A tryptophan on a beta strand, its broad indole ring sharing a surface with several acidic side chains, marks this site on a J domain-containing protein from Digenea.

The target sequence, which may be one domain of that protein: MWRFSECIHCFRGFHWMDDLYSIVGCDPGASIEDIKSLVKQARLRLHPDKNGFDPQNPSYQDFLALERAWKILQCPETRRAYDSAYSRHNLLKDSAGLPVQADLRLDQLQFESDSSADCSTSLLGVYWTQCRCGGTYALDSVAALCKAKFIPCTDCSLVVRIIYPEGS

The starting design, a 72-residue minibinder: SAKRELVRLLEEMAREAEEKEPGQYNIVRIFLRHAERGNFRRLQELLDRFRSRKFRRFLRRIKRIVRRILRQ

Folding the sequences together gives this model.
């Protein structure tokens, strides 16, 4: 019997993965040109030259979030990876209370990346570890950058919760 | 050649992952990159640890080819 606090229902009120389109202030269907224009506009308001470089400043944190969103959305391959991961994460939120096998820090996972990429394809790496059932937990780098909270096993109904450092 | 056979098989696996198992697509792309670059020992290490019921037949075939390449 697993504890109530260790099922995904206990986390339904938490932020489960960053919504990059909300960060930019656009619809998920927005063209790259619309996104670029919105990012340029937001940069002018949020830039640290105008608001300071204090990591505890909410404006600076919003600026960092904006830059991460643009880094992912500006390249079609990383944008597709994000859209796919976000969709899968939303489906997980709607699932029945799946048991959480463990809390894992990102540094407890194996990591493999493609270092030869140009246009953000280096963001197509993967963190992964083995499930006790013999399957795999796999977390795309873009999903990790967006702080995806849960990864389901490829083969069974277990999930793991990913613990991210504060201030990241 | 064995490398060419391996790359074609991984390309097919990647297409199937993108359509049917998108959560595994990026790791399959990484396998493909290693095969394209001739990093066969690293690829073997990854394949020995990666498990997926849905791609079991692909993985069996890929592992066989990689072992054949590494024996040369």
């Amino acid at each position: 019997m697993w504890r109530f606090s260790e099922c995904i229902h206990c986390f339904r009120g938490f932020h489960w993965m960053d919504d990059l389109y909300s960060i930019v202030g656009c619809d998920p269907g927005a063209s790259i040109e619309d996104i670029k224009s919105l990012v340029k506009q937001a940069r002018l308001r949020l830039h640290p030259d105008k608001n300071g470089f204090d990591p505890q400043n909410p404006s600076y944190q919003d600026f960092l979030a904006l830059e991460r969103a643009w880094k992912i959305l500006q390249c079609p391959e990383t944008r597709r990876a994000y859209d796919s991961a976000y969709s899968r994460h939303n489906l997980l939120k709607d699932s029945a209370g799946l048991p959480v096998q463990a809390d894992l820090r990102l540094d407890q996972l194996q990591f493999e990346s493609d270092s030869s990429a140009d246009c953000s394809t280096s963001l197509l790496g993967v963190y992964w570890t083995q499930c006790r059932c013999g399957g795999t937990y796999a977390l795309d780098s873009v999903a990790a950058l967006c702080k995806a909270k849960f990864i389901p096993c490829t083969d069974c109904s277990l999930v793991v919760r990913i613990i991210y450092p504060e201030g990241s | 050649s064995a490398k060419r056979e391996l790359v074609r098989l991984l390309e097919e696996m990647a297409r199937e992952a993108e359509e049917k198992e998108p959560g595994q697509y990026n790791i399959v792309r990484i396998f493909l990159r290693h095969a394209e670059r001739g990093n066969f020992r690293r690829l073997q290490e990854l394949l020995d640890r990666f498990r997926s019921r849905k791609f079991r037949r692909f993985l069996r075939r890929i592992k066989r080819i990689v072992r054949r390449i590494l024996r040369q």

Every structure and binding outcome here is computed, and none is measured. Mutations are always in the binder, and residues numbered above 72 belong to the target. Each mutant is made from the current lead, initially the starting design, and compared with it.

In helix 2 of the binder, Gln24 rests against the target's Thr154, and Ile27 against Val126 and Trp128. Is Q24M+I27K likely to make the binder stickier?

Prediction: No, likely far less sticky. The mutant cannot be placed on the target with confidence, so its contacts are unknown. Burying a charged lysine against valine and tryptophan is a plausible cost, though the two mutations are not separated here.

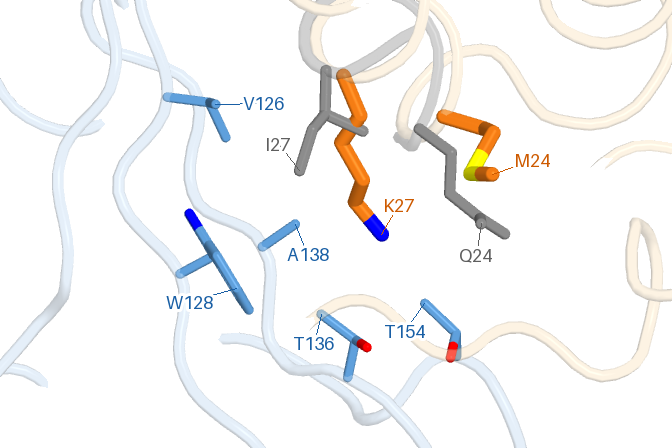
Q24M+I27K laid onto the starting pose near target Val126, Trp128, Thr136, Ala138 and Thr154, with old side chains gray, new ones orange and target residues blue. Dashes in these pictures mark polar contacts in a single prediction; the description keeps to bonds found in a majority of the models.

Would Q24H alone, replacing the glutamine that meets target Thr154, be considered an affinity-maturing change?

Prediction: No, it erodes predicted affinity. His24 still touches Thr154, so the contacts do not explain the loss. A rigid ring may fit here less comfortably than a flexible amide.

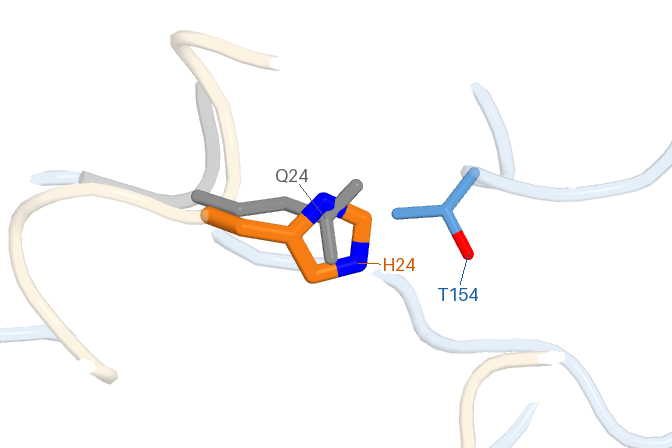
Q24H beside target Thr154.

Leu46, in binder helix 3, lies against the target's Glu112 and Trp128. Is L46M favourable or unfavourable for binding?

Prediction: Favourable in the model, and this mutant becomes the current lead. Met46 keeps both partners, while binder His34 and Arg42 settle against Glu112 and Ile30 reaches Asp114. Methionine is nonpolar like leucine but unbranched, which may let the surrounding side chains fit more closely.

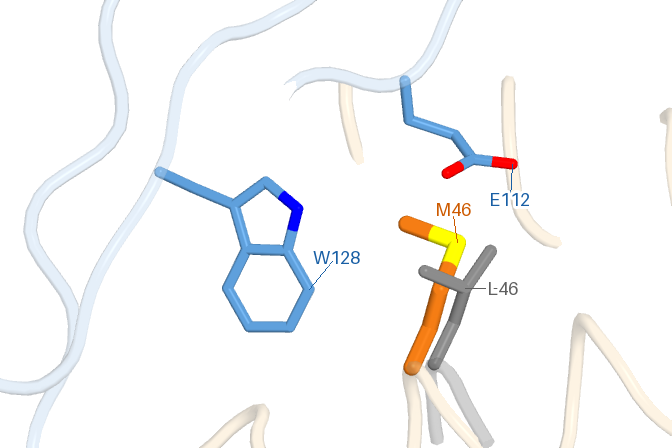
L46M with target Glu112 and Trp128.

Binder Ile27 sits on the nonpolar patch formed by target Val126 and Trp128. Would I27M likely compromise the binder's hold?

Prediction: Unlikely; the hold would probably tighten, and I27M joins L46M in the current lead. Met27 touches the same two residues, although binder His34 loses its packing against Glu112. A longer, more pliable side chain may follow the indole surface better while keeping the patch hydrophobic.

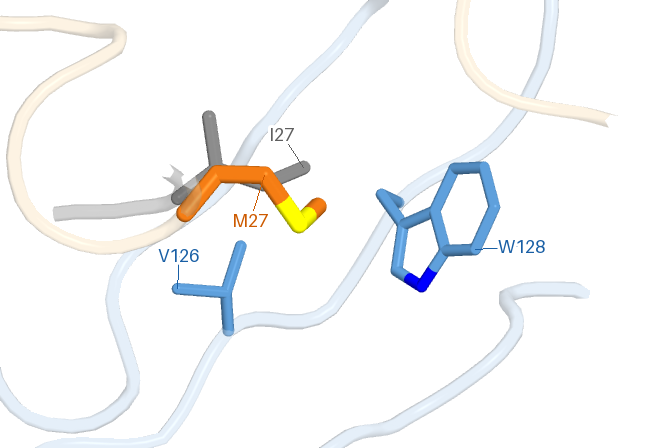
I27M with target Val126 and Trp128.

His34, in binder helix 2, hydrogen-bonds to target Glu112. Suppose H34Y were introduced. What would happen to binding?

Prediction: It would probably weaken. Tyr34 also hydrogen-bonds to Glu112, and binder Lys54 gains a bond to the Thr154 backbone, but Met46 leaves Trp128. Accommodating the larger ring may disturb that nonpolar contact.

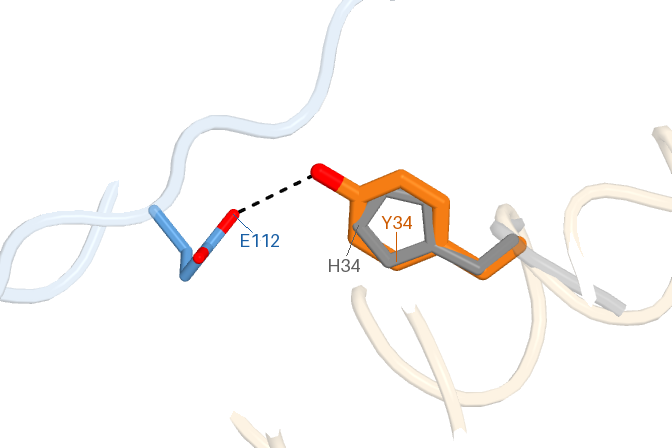
H34Y beside target Glu112.

The binder's loop residue Arg53 leans on target Asp155 and shares a backbone hydrogen bond with it. Would you expect R53L to destabilise the complex?

Prediction: No, stability likely stays about the same, and the current lead keeps arginine. Leu53 preserves both interactions. Arg53 has no salt bridge to lose, so its charge seems to matter little despite the acidic neighbour.

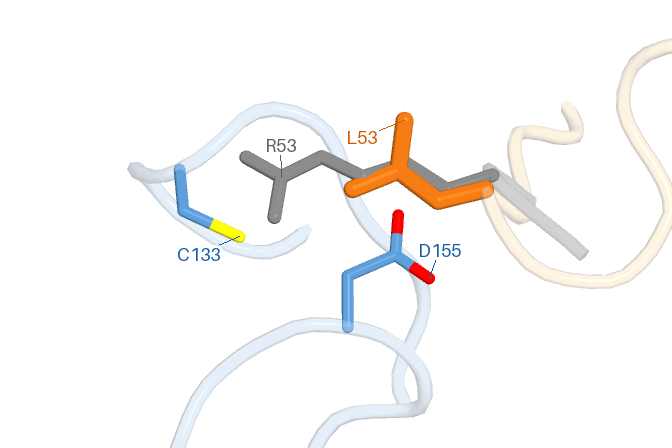
R53L near target Cys133 and Asp155.

Binder Arg29, in helix 2, forms a salt bridge with target Glu77, and the loop residue Phe50 contacts Trp128 and Thr136. Is R29Y+F50M likely to make the binder stickier?

Prediction: No, likely much less sticky. The binder shifts on the target, with Tyr29 only grazing Ser84 and Met50 retaining just Trp128. Binder Met46 also loses Trp128, and Arg51 loses Gly134. Removing the ion pair, the aromatic ring or both could be what unseats it.

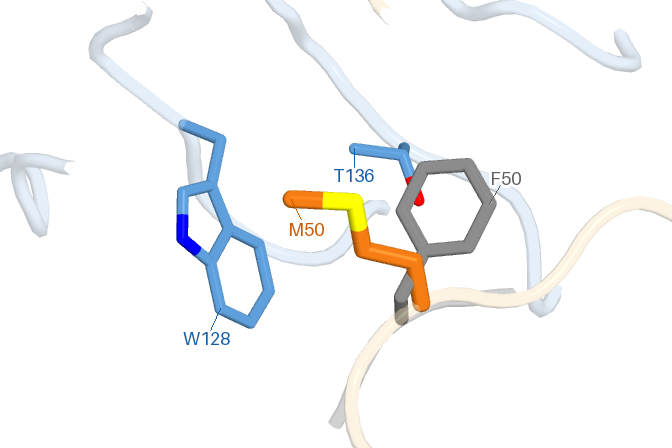
F50M with target Trp128 and Thr136.

Binder His34 hydrogen-bonds to target Glu112, while the loop residue Arg51 touches Gly134 and has a backbone hydrogen bond to Thr136. Would H34K+R51G count as affinity maturation?

Prediction: Yes, it matures predicted affinity, and both mutations enter the current lead. Lys34 lies against Glu112 and forms a salt bridge with it. Gly51 bonds backbone to backbone with Thr136 and also hydrogen-bonds to Thr154, while binder Arg49 gains contact with Gln130. Lysine's charge suits the glutamate, and glycine may let the loop approach the target strand, but neither can be credited alone.

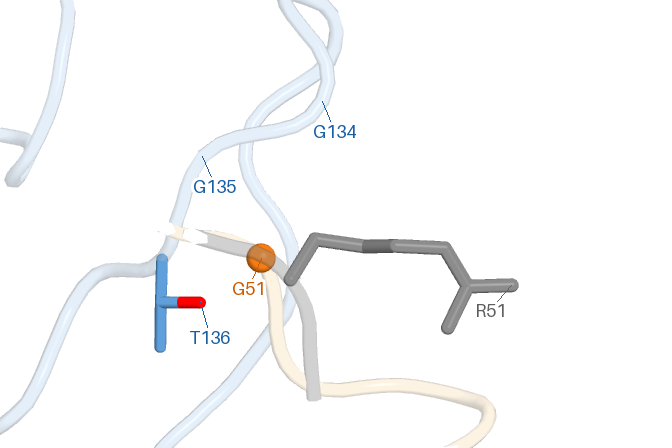
R51G alongside target Gly134, Gly135 and Thr136.

Binder Met27 covers target Val126 and Trp128. Is M27Q favourable or unfavourable for binding?

Prediction: Likely unfavourable. Gln27 keeps Trp128 but loses Val126, and binder Arg49 no longer packs against Gln130. Glutamine is close to methionine in length, so its polar amide is the probable mismatch with this patch.

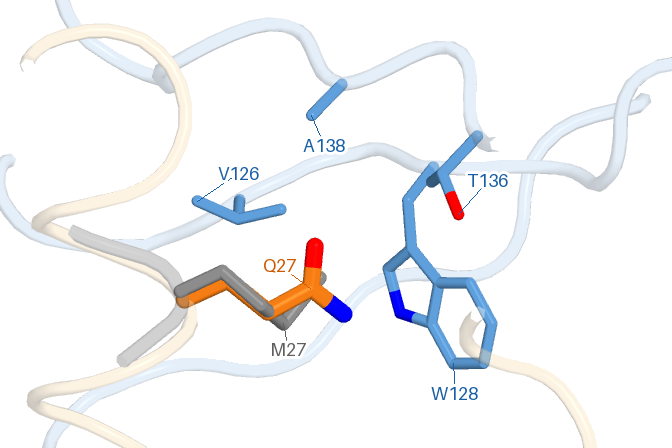
M27Q among target Val126, Trp128, Thr136 and Ala138.

Ile30, within binder helix 2, nestles against target Glu112, Gly125 and Val126. Would I30P likely compromise the binder's hold?

Prediction: Yes, likely severely. Pro30 touches only Val126, and neighbouring contacts rearrange: binder Pro22 loses Arg88, Gln24 loses Thr154, and Met27 trades Val126 for Ala138. A new salt bridge from binder Glu21 to Arg88 and a hydrogen bond from Asn26 to the Ala81 backbone do not compensate. Proline lacks the amide hydrogen needed for helical hydrogen bonding, so it probably distorts the helix.

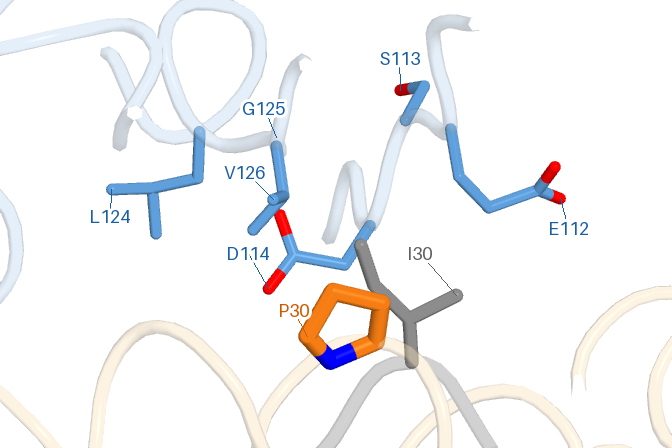
I30P facing target Glu112 to Asp114 and Leu124 to Val126.

Suppose that same isoleucine, against target Glu112, Gly125 and Val126, were instead mutated by I30K. What would happen to binding?

Prediction: Probably little change, and Ile30 stays. Lys30 keeps those contacts, adds Ser113, forms a salt bridge with Asp114 and hydrogen-bonds to the Leu124 backbone. However, binder Arg33 loses its own bridge to Asp114, and Arg49 its packing against Gln130. The lysine seems largely to take over an existing ion pair, so gains and losses may cancel.

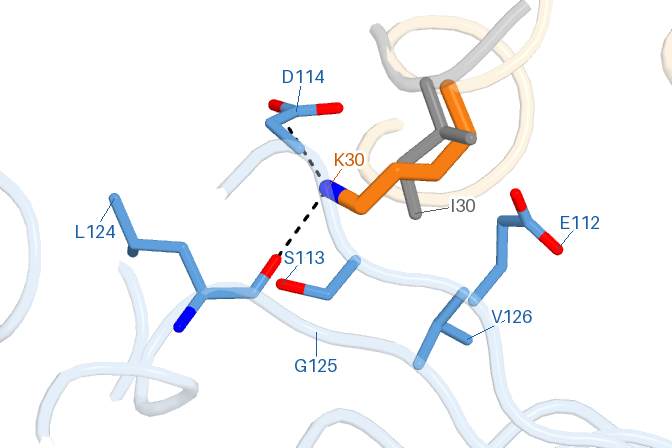
I30K facing target Glu112 to Asp114 and Leu124 to Val126.

Binder Met46 contacts target Glu112 and Trp128, and Gly51 bonds through its backbone to Thr136 and Thr154. Would you expect M46T+G51W to destabilise the complex?

Prediction: Yes, the complex is likely destabilised greatly. Thr46 touches and hydrogen-bonds to Glu112 but misses Trp128. Trp51 meets Gly134 and keeps a bond to Thr136, yet loses the backbone pairing and the bond to Thr154. Among other rearrangements, binder Arg42 loses its salt bridge to Glu112. Either the short polar residue at 46 or the bulky one at 51 could be responsible, or both.

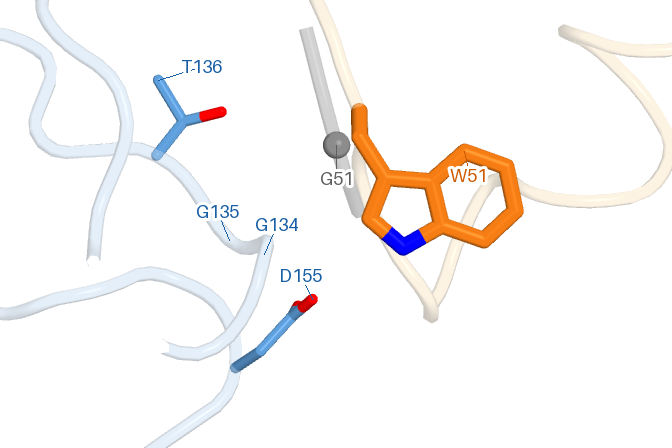
G51W near target Gly134, Gly135, Thr136 and Asp155.

The binder's loop residue Lys54 only brushes target Asp155. Is K54F likely to make the binder stickier?

Prediction: No, likely unchanged, and the mutation is not kept. Phe54 is just as peripheral, apparently with no surface on which to bury its ring. A salt bridge from binder Arg29 to Glu77 reappears without evident benefit.

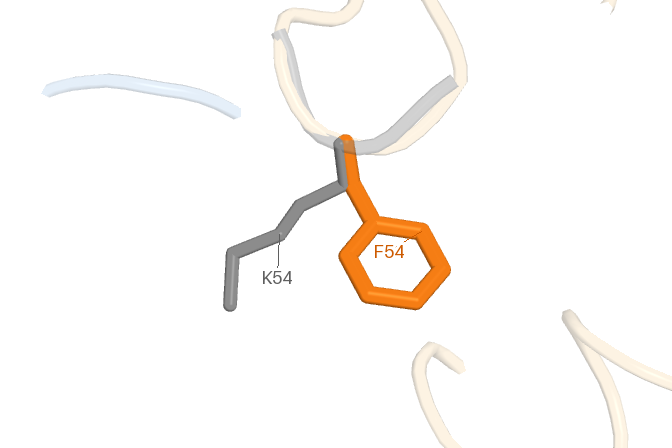
K54F, with no target residue close enough to be drawn.

Binder Gln24 touches target Thr154, and Phe50 now rests on Thr136. Would Q24D+F50Y be considered an affinity-maturing change?

Prediction: No, modelled affinity erodes. Both new residues keep their partners, but binder Asn26 loses its hydrogen bond to Asp140, while Glu18 gains a backbone bond with Arg88 and Met27 reaches Ala138. Aspartate may be unwelcome near an acidic surface, although the tyrosine hydroxyl could also contribute.

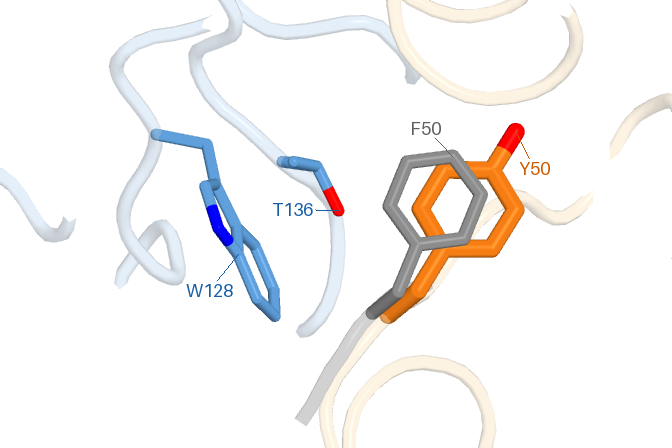
F50Y with target Trp128 and Thr136.

Binder Ile30 contacts target Glu112, Gly125 and Val126. Arg49, in helix 3, lies across Gln110, Trp128 and Gln130, with hydrogen bonds to both glutamines. Is I30Q+R49H favourable or unfavourable for binding?

Prediction: Neither; it looks neutral in the model, and the current lead stands. Gln30 touches Glu112 and Ser113 and bonds to the Leu124 backbone, His49 keeps only Trp128, and binder Arg29 pairs with Glu77. The new polar contacts may offset those lost, or the bonds made by Arg49 may be worth little.

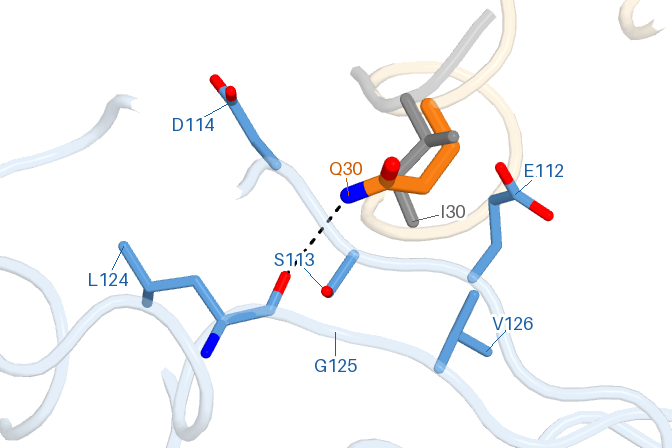
I30Q facing target Glu112 to Asp114 and Leu124 to Val126.

Gly23, in binder helix 2, scarcely reaches target Arg88 and Ala138, while Arg42, in helix 3, forms a salt bridge with Glu112. Would G23A+R42Y likely compromise the binder's hold?

Prediction: Yes, the hold likely loosens. Ala23 now rests against Arg88, and Tyr42 touches and hydrogen-bonds to Glu112, but the salt bridge from position 42 is gone and binder Lys34 loses its packing there. Removing a positive charge beside the glutamate is a plausible cause, though the alanine's effect is not isolated.

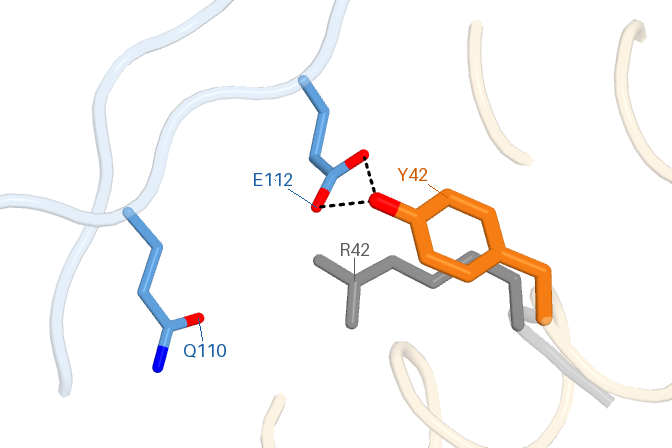
R42Y near target Gln110 and Glu112.

The best design overall carries I27M+H34K+L46M+R51G. It is predicted to bind far better than the starting design, and its interface is modelled with confidence.

Its sequence: SAKRELVRLLEEMAREAEEKEPGQYNMVRIFLRKAERGNFRRLQEMLDRFGSRKFRRFLRRIKRIVRRILRQ

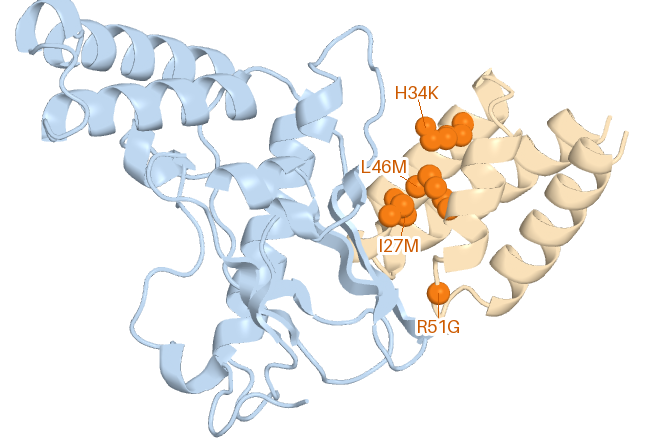
The final complex, with the target pale blue, the binder pale orange and the side chains that differ from the start as orange spheres.

The predictions favour a binder that meets target Trp128 and Val126 with flexible nonpolar side chains. Methionine does best among the residues tried at binder positions 27 and 46, each supported by a single mutation. Around this patch, the favoured design answers acidic residues with positive charge: Lys34 and Arg42 pair with target Glu112, and Arg33 and Arg37 with Asp114. It also keeps Gln24 against Thr154, Asn26 bonded to Asp140, and Phe50 and Gly51 close to Thr136, though the benefit of Gly51 is seen only together with Lys34.

Binder positions 53 and 54 tolerate the nonpolar replacements tried, and position 30 accepts long polar side chains without predicted gain. The predictions disfavour proline at 30, polar residues at 27, histidine at 24 and tyrosine at 34. Less certainly, because the mutations come in pairs, they also argue against a short polar residue at 46, a bulky ring at 51, an acid at 24, and replacing Arg29, Arg42 or Phe50.